# Reshaping a nanobody against UPF0102 protein FE782_22950

The target is the Paenibacillus UPF0102 protein FE782_22950, or possibly one domain of it: MNGGRRKATGAAGEAAAAAYLRSVGYAVVASNWRCRYGEVDLVAEAKDGALVFVEVRTRSEGTLGRFGAPLESITPKKQATLRRCAQSYLQRLPSAPAAVRFDCIGVVLDADGRSVSINHVDNAF

The starting binder is a nanobody: QVQLVESGGGVVQTGDSLMLSCTVSGHISRPYIMGWFRQTPRKQREFVAAIGRDGEFKIYGNSVKGRFTVSRDNAKNMVYLRMNSLKPEDTAVYFCAVLLPGTFNTNDPNSYNYWGQGTQVTVSS

This is the structural model for those sequences.
């Protein structure tokens, strides 16, 4: 588990990502969804019927982040964890969604916890 | 065809306030983010602010945070940028732009799909 500073920053980043997703027409159906294999930061339904499992990456402004820098790849271990969590989530649904997708959203926060930028990569893996 | 028209630019003094408007005409079938950018002759376009469809998701560039406010009136298809405490450094052509959902970075002008022609703001010392 992350330390207290990491958790507070991560929660602000996840809230910002959720607000962004809603603002462009996604329905956020779960946050911090846990199963025995791990946690999914956000689960969202896209307008086209896809169920999207979202990894949120949060950075503080003023760290060496360059504007426009690409998000780091999600490690194979993290990908496997997310796929297992997604399978667990899907088993609870009454019917299969039209598609399943794994996205990554990068959020840069200022010192006050406000978003400075959003970087969204659909189909990150 | 989608067209964006900025208005409200002009010449003001240091410390003054000014409000820019952006009228969006034409049909955009999906929710979108509106962005404001600015440009001086010697520099590339600088991100100023962005606002989501519902008016709740907002991002500000560091140079304007605390001084500028973005807002949106969907009934009128208008987006506004209120600029307070203006400085000579805010002198630029201001553009509004539409960002469609997908893979993007909110602060990257190359992510934006439609652009207005711009309105000049000049802040005298």
């Amino acid at each position: 588990m992350n330390g207290g500073r990491r958790k507070a920053t991560g929660a602000a980043g996840e809230a910002a990502a959720a607000a962004y997703l809603r603002s462009v027409g996604y329905a956020v159906v779960a946050s911090n969804w846990r199963c025995r294999y791990g946690e999914v930061d956000l689960v969202a339904e896209a307008k086209d019927g896809a169920l999207v499992f979202v990894e949120v990456r949060t950075r503080s402004e003023g760290t060496l982040g360059r504007f426009g820098a690409p998000l780091e790849s999600i490690t194979p271990k993290k990908q496997a964890t997310l796929r297992r969590c997604a399978q667990s989530y899907l088993q609870r649904l009454p019917s299969a969604p039209a598609a399943v997708r794994f996205d990554c959203i990068g959020v840069v926060l200022d010192a006050d916890g406000r978003s400075v930028s959003i970087n969204h990569v659909d189909n990150a893996f | 065809q989608v067209q964006l028209v900025e208005s409200g630019g002009g010449v003001v003094q240091t410390g003054d306030s000014l409000m820019l408007s952006c009228t969006v005409s034409g049909h955009i079938s999906r929710p979108y983010i509106m962005g404001w950018f600015r440009q001086t002759p010697r520099k590339q376009r600088e991100f100023v602010a962005a606002i989501g469809r519902d008016g709740e998701f907002k991002i500000y560039g560091n140079s304007v945070k605390g001084r500028f406010t973005v807002s949106r009136d969907n009934a009128k298809n208008m987006v506004y940028l209120r600029m307070n405490s203006l400085k000579p450094e805010d002198t630029a052509v201001y553009f509004c732009a539409v960002l469609l959902p997908g893979t993007f970075n909110t602060n990257d002008p190359n992510s934006y799909n439609y652009w207005g022609q711009g309105t000049q703001v000049t802040v005298s010392s």

The site pairs a target helix, carrying Y20, S23 and V24, with a strand running from V116 to V121. The binder's CDR3 lies along the strand, CDR1 touches the helix, and CDR2 spans both. Residues are numbered sequentially along each chain, without an antibody scheme.

Every structure and binding outcome here is computed, not measured. Each round makes substitutions in the best design so far and is judged against it.

## CDR3 along the strand, CDR2 at the helix

Round 1 makes P101->F/G102->K/N107->T in CDR3. P101 grazes the target's V24, G102 grazes its H120 and D122, and N107 packs on its S117 while hydrogen-bonding to the V116 backbone. The predicted annotation is strongly affinity-reducing. No reliable pose emerges, so no single substitution can be blamed, and the starting design stays.

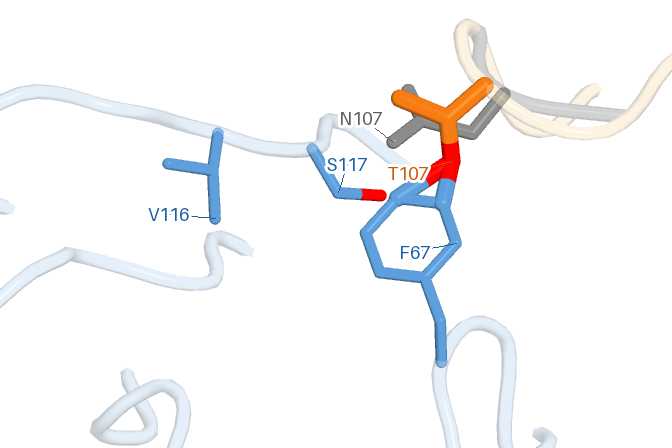
N107->T beside target F67, V116 and S117, with the old side chain gray, the new one orange and target residues blue. Throughout, dashed lines are the polar contacts of just the one model drawn; the discussion ignores those that don't recur across predictions.

Round 2 makes G52->S/R53->W/E56->K in CDR2. G52 brushes target S23, R53 forms a backbone hydrogen bond with it, and E56 has no steady contact. The trio is worth a look, because it is predicted to improve binding, and it carries forward. S52 and W53 only brush the target's S23, K56 makes no lasting contact, and binder F57 stops packing on S23. These contacts do not explain the gain.

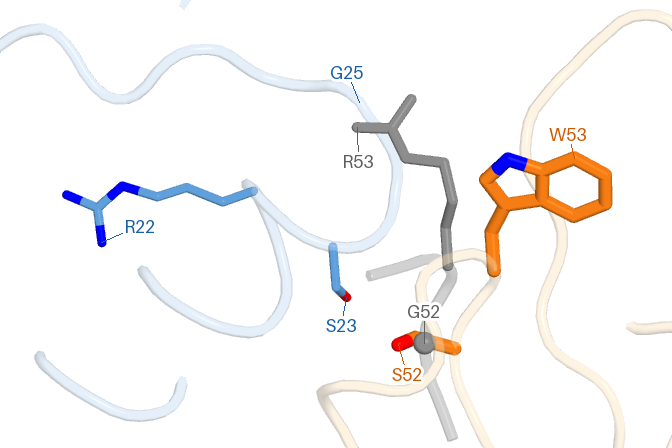
R53->W and G52->S near target R22, S23 and G25.

Round 3 tries S52->Y/F104->Y/T106->I. S52 grazes target S23. F104 packs on target Y20 and H120, and T106 on I118, with backbone hydrogen bonds to H120 and I118 respectively. The variant's modelled grip is far looser than before, and it is dropped. Its placement is uncertain; any of these bulkier side chains might crowd the interface.

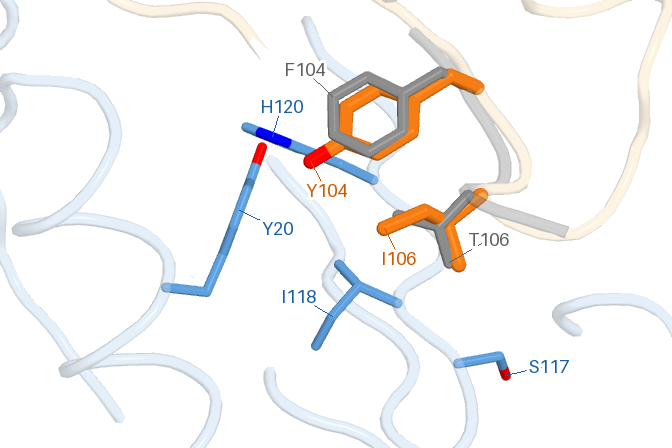
F104->Y and T106->I laid onto the earlier pose, with target Y20, S117, I118 and H120.

Round 4 tries W53->H/T103->I. W53 brushes target S23, while T103 packs on target V121 and hydrogen-bonds to D122's side chain and backbone. The pair may render the binder much less potent at binding, by prediction, and is discarded. No dependable pose is found. Isoleucine lacks threonine's hydroxyl, a plausible cost beside D122, though H53 may contribute.

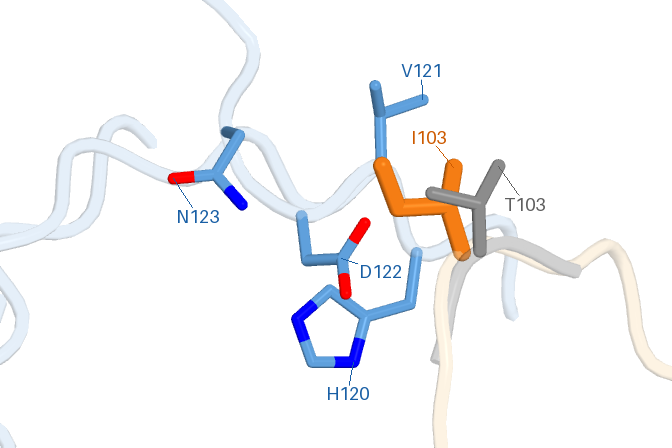
T103->I laid onto the earlier pose, with target H120, V121, D122 and N123.

## Small residues beside target D122 and S23

Round 5 makes G102->S alone, where glycine lightly touches target H120 and D122. The computed annotation is strongly affinity-reducing, so glycine stays. Serine makes the same faint contacts, which leaves the loss unexplained. Glycine can adopt backbone angles that other residues resist, and CDR3 may need that freedom here.

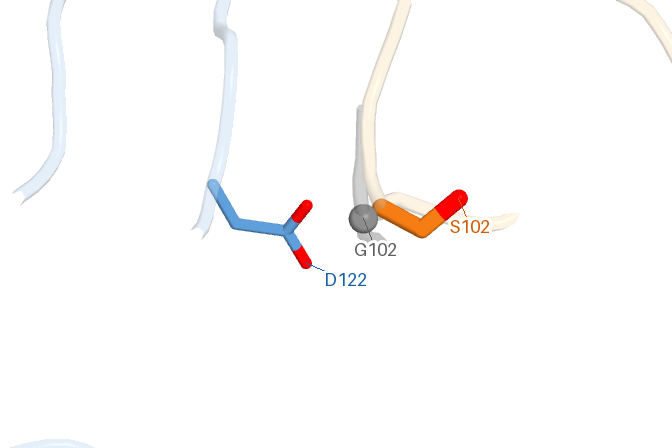
G102->S beside target D122.

Round 6 makes S52->G, reverting a residue that only grazes target S23. This is worth a look, because it is expected to improve binding, and it is kept. Glycine also just grazes the target's S23, but binder W53 now forms the backbone hydrogen bond to that residue and F57 packs on it again. Removing the side chain probably lets CDR2 settle against the helix. Round 2's gain therefore seems to come from W53, K56 or both.

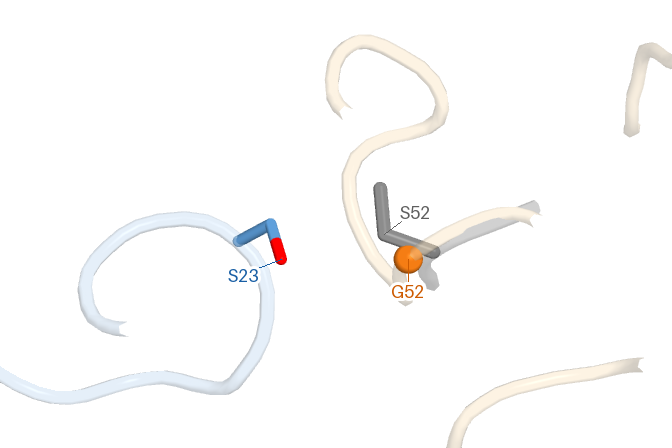
S52->G beside target S23.

## The helix end and the start of the strand

Round 7 makes P101->L/S111->D in CDR3, where neither residue now has a steady target contact. The variant's predicted grip is tighter than before, and both substitutions carry forward. L101 packs on target V24, binder D54 gains a hydrogen bond to target S23, and D111 makes no lasting contact. Leucine's longer hydrophobic side chain suits a valine partner, although its effect is not separated from that of D111.

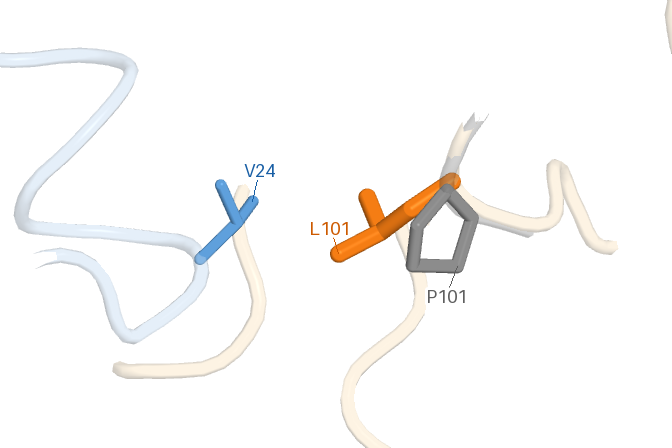
P101->L beside target V24.

Round 8 tries W53->R/N107->R. W53 has its backbone bond to target S23, and N107 packs on target S117 and bonds to the V116 backbone. Modelling suggests the pair may render the binder far less potent at binding, so it is dropped. Those contacts all persist, R107 adds packing on target F67 and V116, and binder I33 and F104 gain packing on target Y20 and I118 respectively. More contacts do not guarantee a better design, and they leave this loss unexplained.

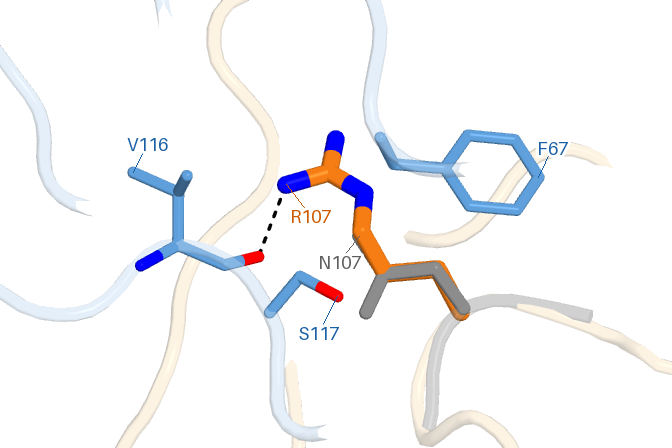
N107->R with target F67, V116 and S117.

Round 9 tries F57->L/N105->W/N107->G. F57 packs on target A19, Y20, S115 and I118, N105 on target N119, and N107 holds target V116 and S117. The predicted annotation is strongly affinity-reducing, and the set is discarded. The model cannot place the variant reliably. Leucine may bridge helix and strand less well than an aromatic ring, but the CDR3 changes could matter as much.

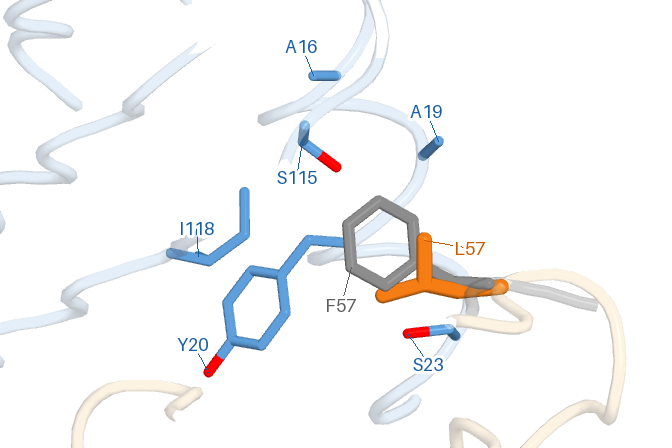
F57->L among target A16, A19, Y20, S23, S115 and I118.

Round 10 makes W53->Y, at the residue whose backbone bonds to target S23. It is worth a look, because it leaves predicted binding about where it was; tryptophan stays. Tyrosine retains the bond, and binder I33 gains packing on target Y20. A backbone bond needs no particular side chain, which may be why either ring serves.

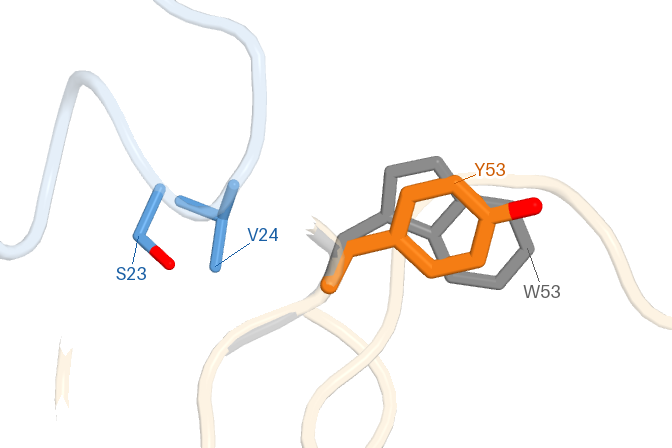
W53->Y near target S23 and V24.

## The CDR3 turn and the length of the strand

Round 11 tries R30->T/G102->K. R30, in CDR1, has no steady contact, and G102 grazes target H120 and D122. The variant's computed grip is looser than before, and it is dropped. T30 finds no steady partner, although binder I33 gains packing on target Y20. K102 still only grazes the target, forming no salt bridge with its acidic D122. Losing glycine is again a suspect, though T30 is not tested alone.

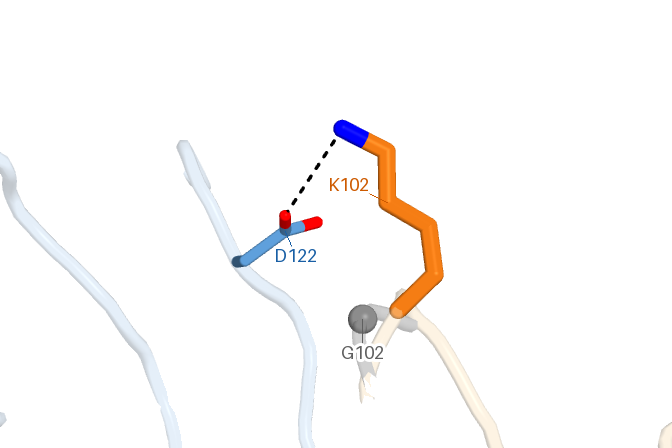
G102->K beside target D122.

Round 12 tries I59->L/G102->L/N107->D. I59 packs along target S115 to I118, G102 brushes target H120 and D122, and N107 bonds to the target's V116 backbone and packs on S117. Together they may render the binder much less potent at binding, the prediction says, and none is kept. No credible pose results. Besides removing the glycine, the set reshapes position 59 and puts in an aspartate, whose side chain normally cannot donate a hydrogen bond. Any of these could be responsible.

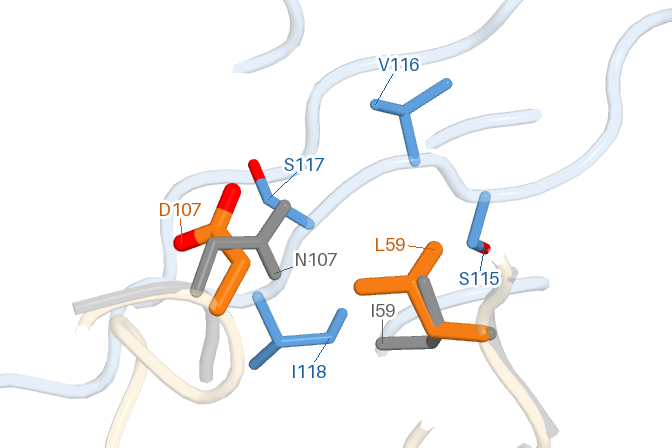
I59->L and N107->D laid onto the earlier pose, with target S115, V116, S117 and I118.

Round 13 tries R30->A/T103->S/F104->V. R30 has no steady partner, T103 packs on target V121 and bonds to D122, and F104 packs on target Y20 and H120. The modelled annotation is affinity-reducing, so the set is dropped. A30 grazes target K47. S103 keeps the D122 hydrogen bonds and V104 the backbone bond to H120, but both lose their packing. The smaller side chains probably leave the target's surface less well covered.

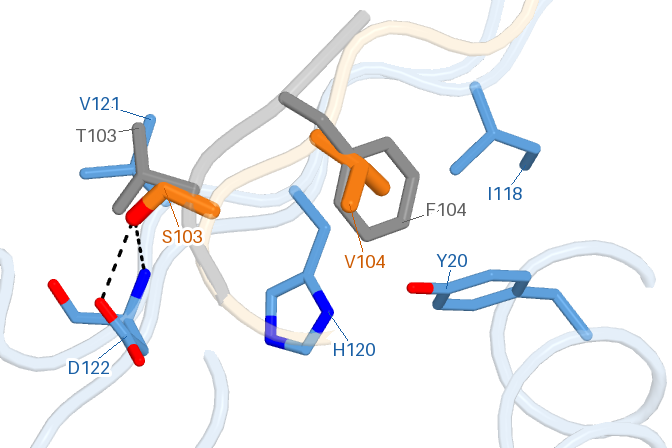
F104->V and T103->S with target Y20, I118, H120, V121 and D122.

Round 14 tries T103->R/T106->L. T103 holds target V121 and D122, while T106 packs on target I118 and bonds to its backbone through both main chain and side chain. The pair is worth a look, because it is predicted to impair binding; both threonines stay. R103 keeps the V121 packing, forms a salt bridge with target D122 and bonds to the D122 and N123 backbones. Binder N107 gains a bond to target S117, while F57 loses its packing on target S115. L106 keeps the packing and main-chain bond but has no hydroxyl, a loss that an exposed salt bridge may not repay.

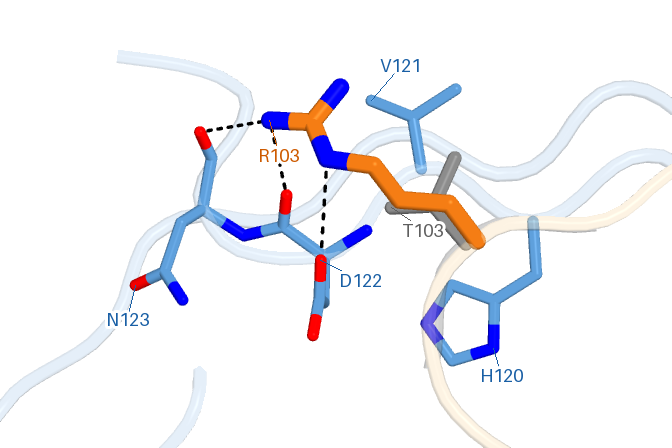
T103->R with target H120, V121, D122 and N123.

## CDR2 and the edges of the site

Round 15 makes G52->F, where glycine lightly touches target S23 and V24. The variant's expected grip is far looser than before, and glycine stays. The variant has no trustworthy pose. Together with the serine and tyrosine variants, this suggests little room for a side chain at position 52.

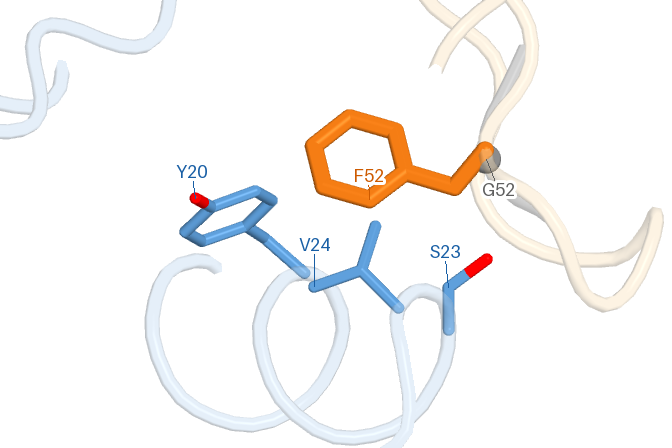
G52->F laid onto the earlier pose, with target Y20, S23 and V24.

Round 16 makes G102->N, at the glycine grazing target H120 and D122. By prediction, it may render the binder less potent at binding, and it is discarded. N102 packs on target D122 and binder I33 on target Y20. However, D54 loses its hydrogen bond to the target's S23, and F57 and L101 lose their packing on its S115 and V24 respectively. A side chain here may shift the loop and disturb distant contacts. Serine fares worse still, so size alone is unlikely to be the problem.

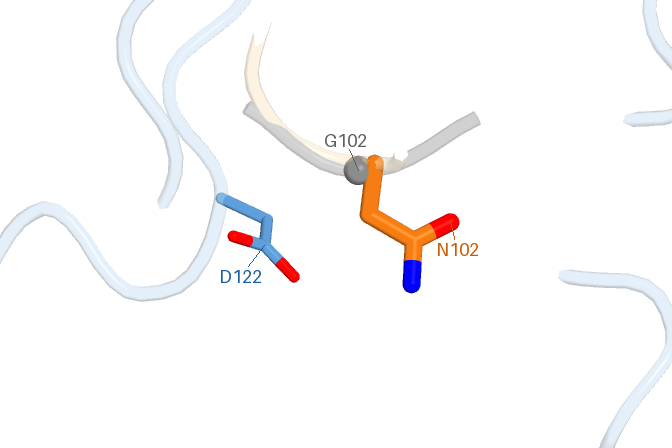
G102->N beside target D122.

Round 17 tries P31->L/F57->S. P31, in CDR1, packs on target V24 and K47, and F57 on target A19, Y20, S115 and I118. The computed annotation is strongly affinity-reducing, and the pair is dropped. No reliable pose emerges. Serine probably cannot fill the ring's space between helix and strand, though losing proline may also reshape CDR1.

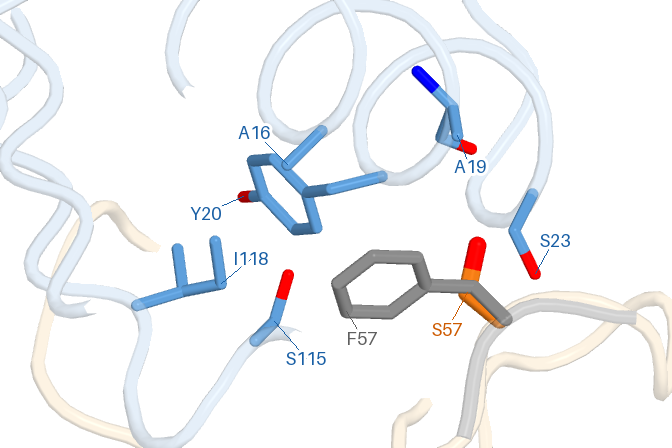
F57->S laid onto the earlier pose, with target A16, A19, Y20, S23, S115 and I118.

## The whole interface

The best design overall comes from round 7 and carries R53->W/E56->K/P101->L/S111->D. It is predicted to bind far better than the start, with a confidently modelled interface.

Its sequence is: QVQLVESGGGVVQTGDSLMLSCTVSGHISRPYIMGWFRQTPRKQREFVAAIGWDGKFKIYGNSVKGRFTVSRDNAKNMVYLRMNSLKPEDTAVYFCAVLLLGTFNTNDPNDYNYWGQGTQVTVSS

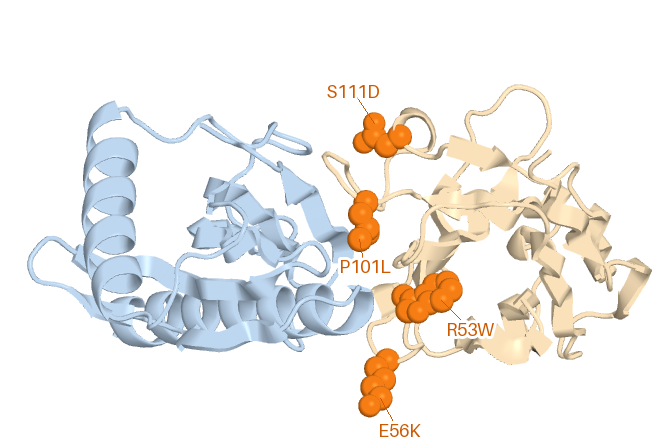
The final complex, with the target pale blue, the binder pale orange and side chains that differ from the start as orange spheres.

The predictions favor a binder whose CDR3 pairs with the target strand, using threonines at 103 and 106 for hydrogen bonds and packing, an aromatic F104 against target Y20 and H120, and N107 at the target's V116 backbone. Hydrophobic F57 and I59 cover the strand's start, with F57 reaching the helix, while P31, I33 and L101 gather around target V24. Tryptophan or tyrosine serves at 53, next to D54's hydrogen bonds with target S23. In the framework, N62 bonds to target E61 and K65 forms a salt bridge with target D110. K56 and D111 have no steady contacts, and their individual value is unknown.

The clearest preference, supported by single substitutions, is for glycine at binder positions 52 and 102. The predictions also lean against shrinking F57 or F104, removing the threonine hydroxyls or replacing N107, though that evidence comes from combined substitutions.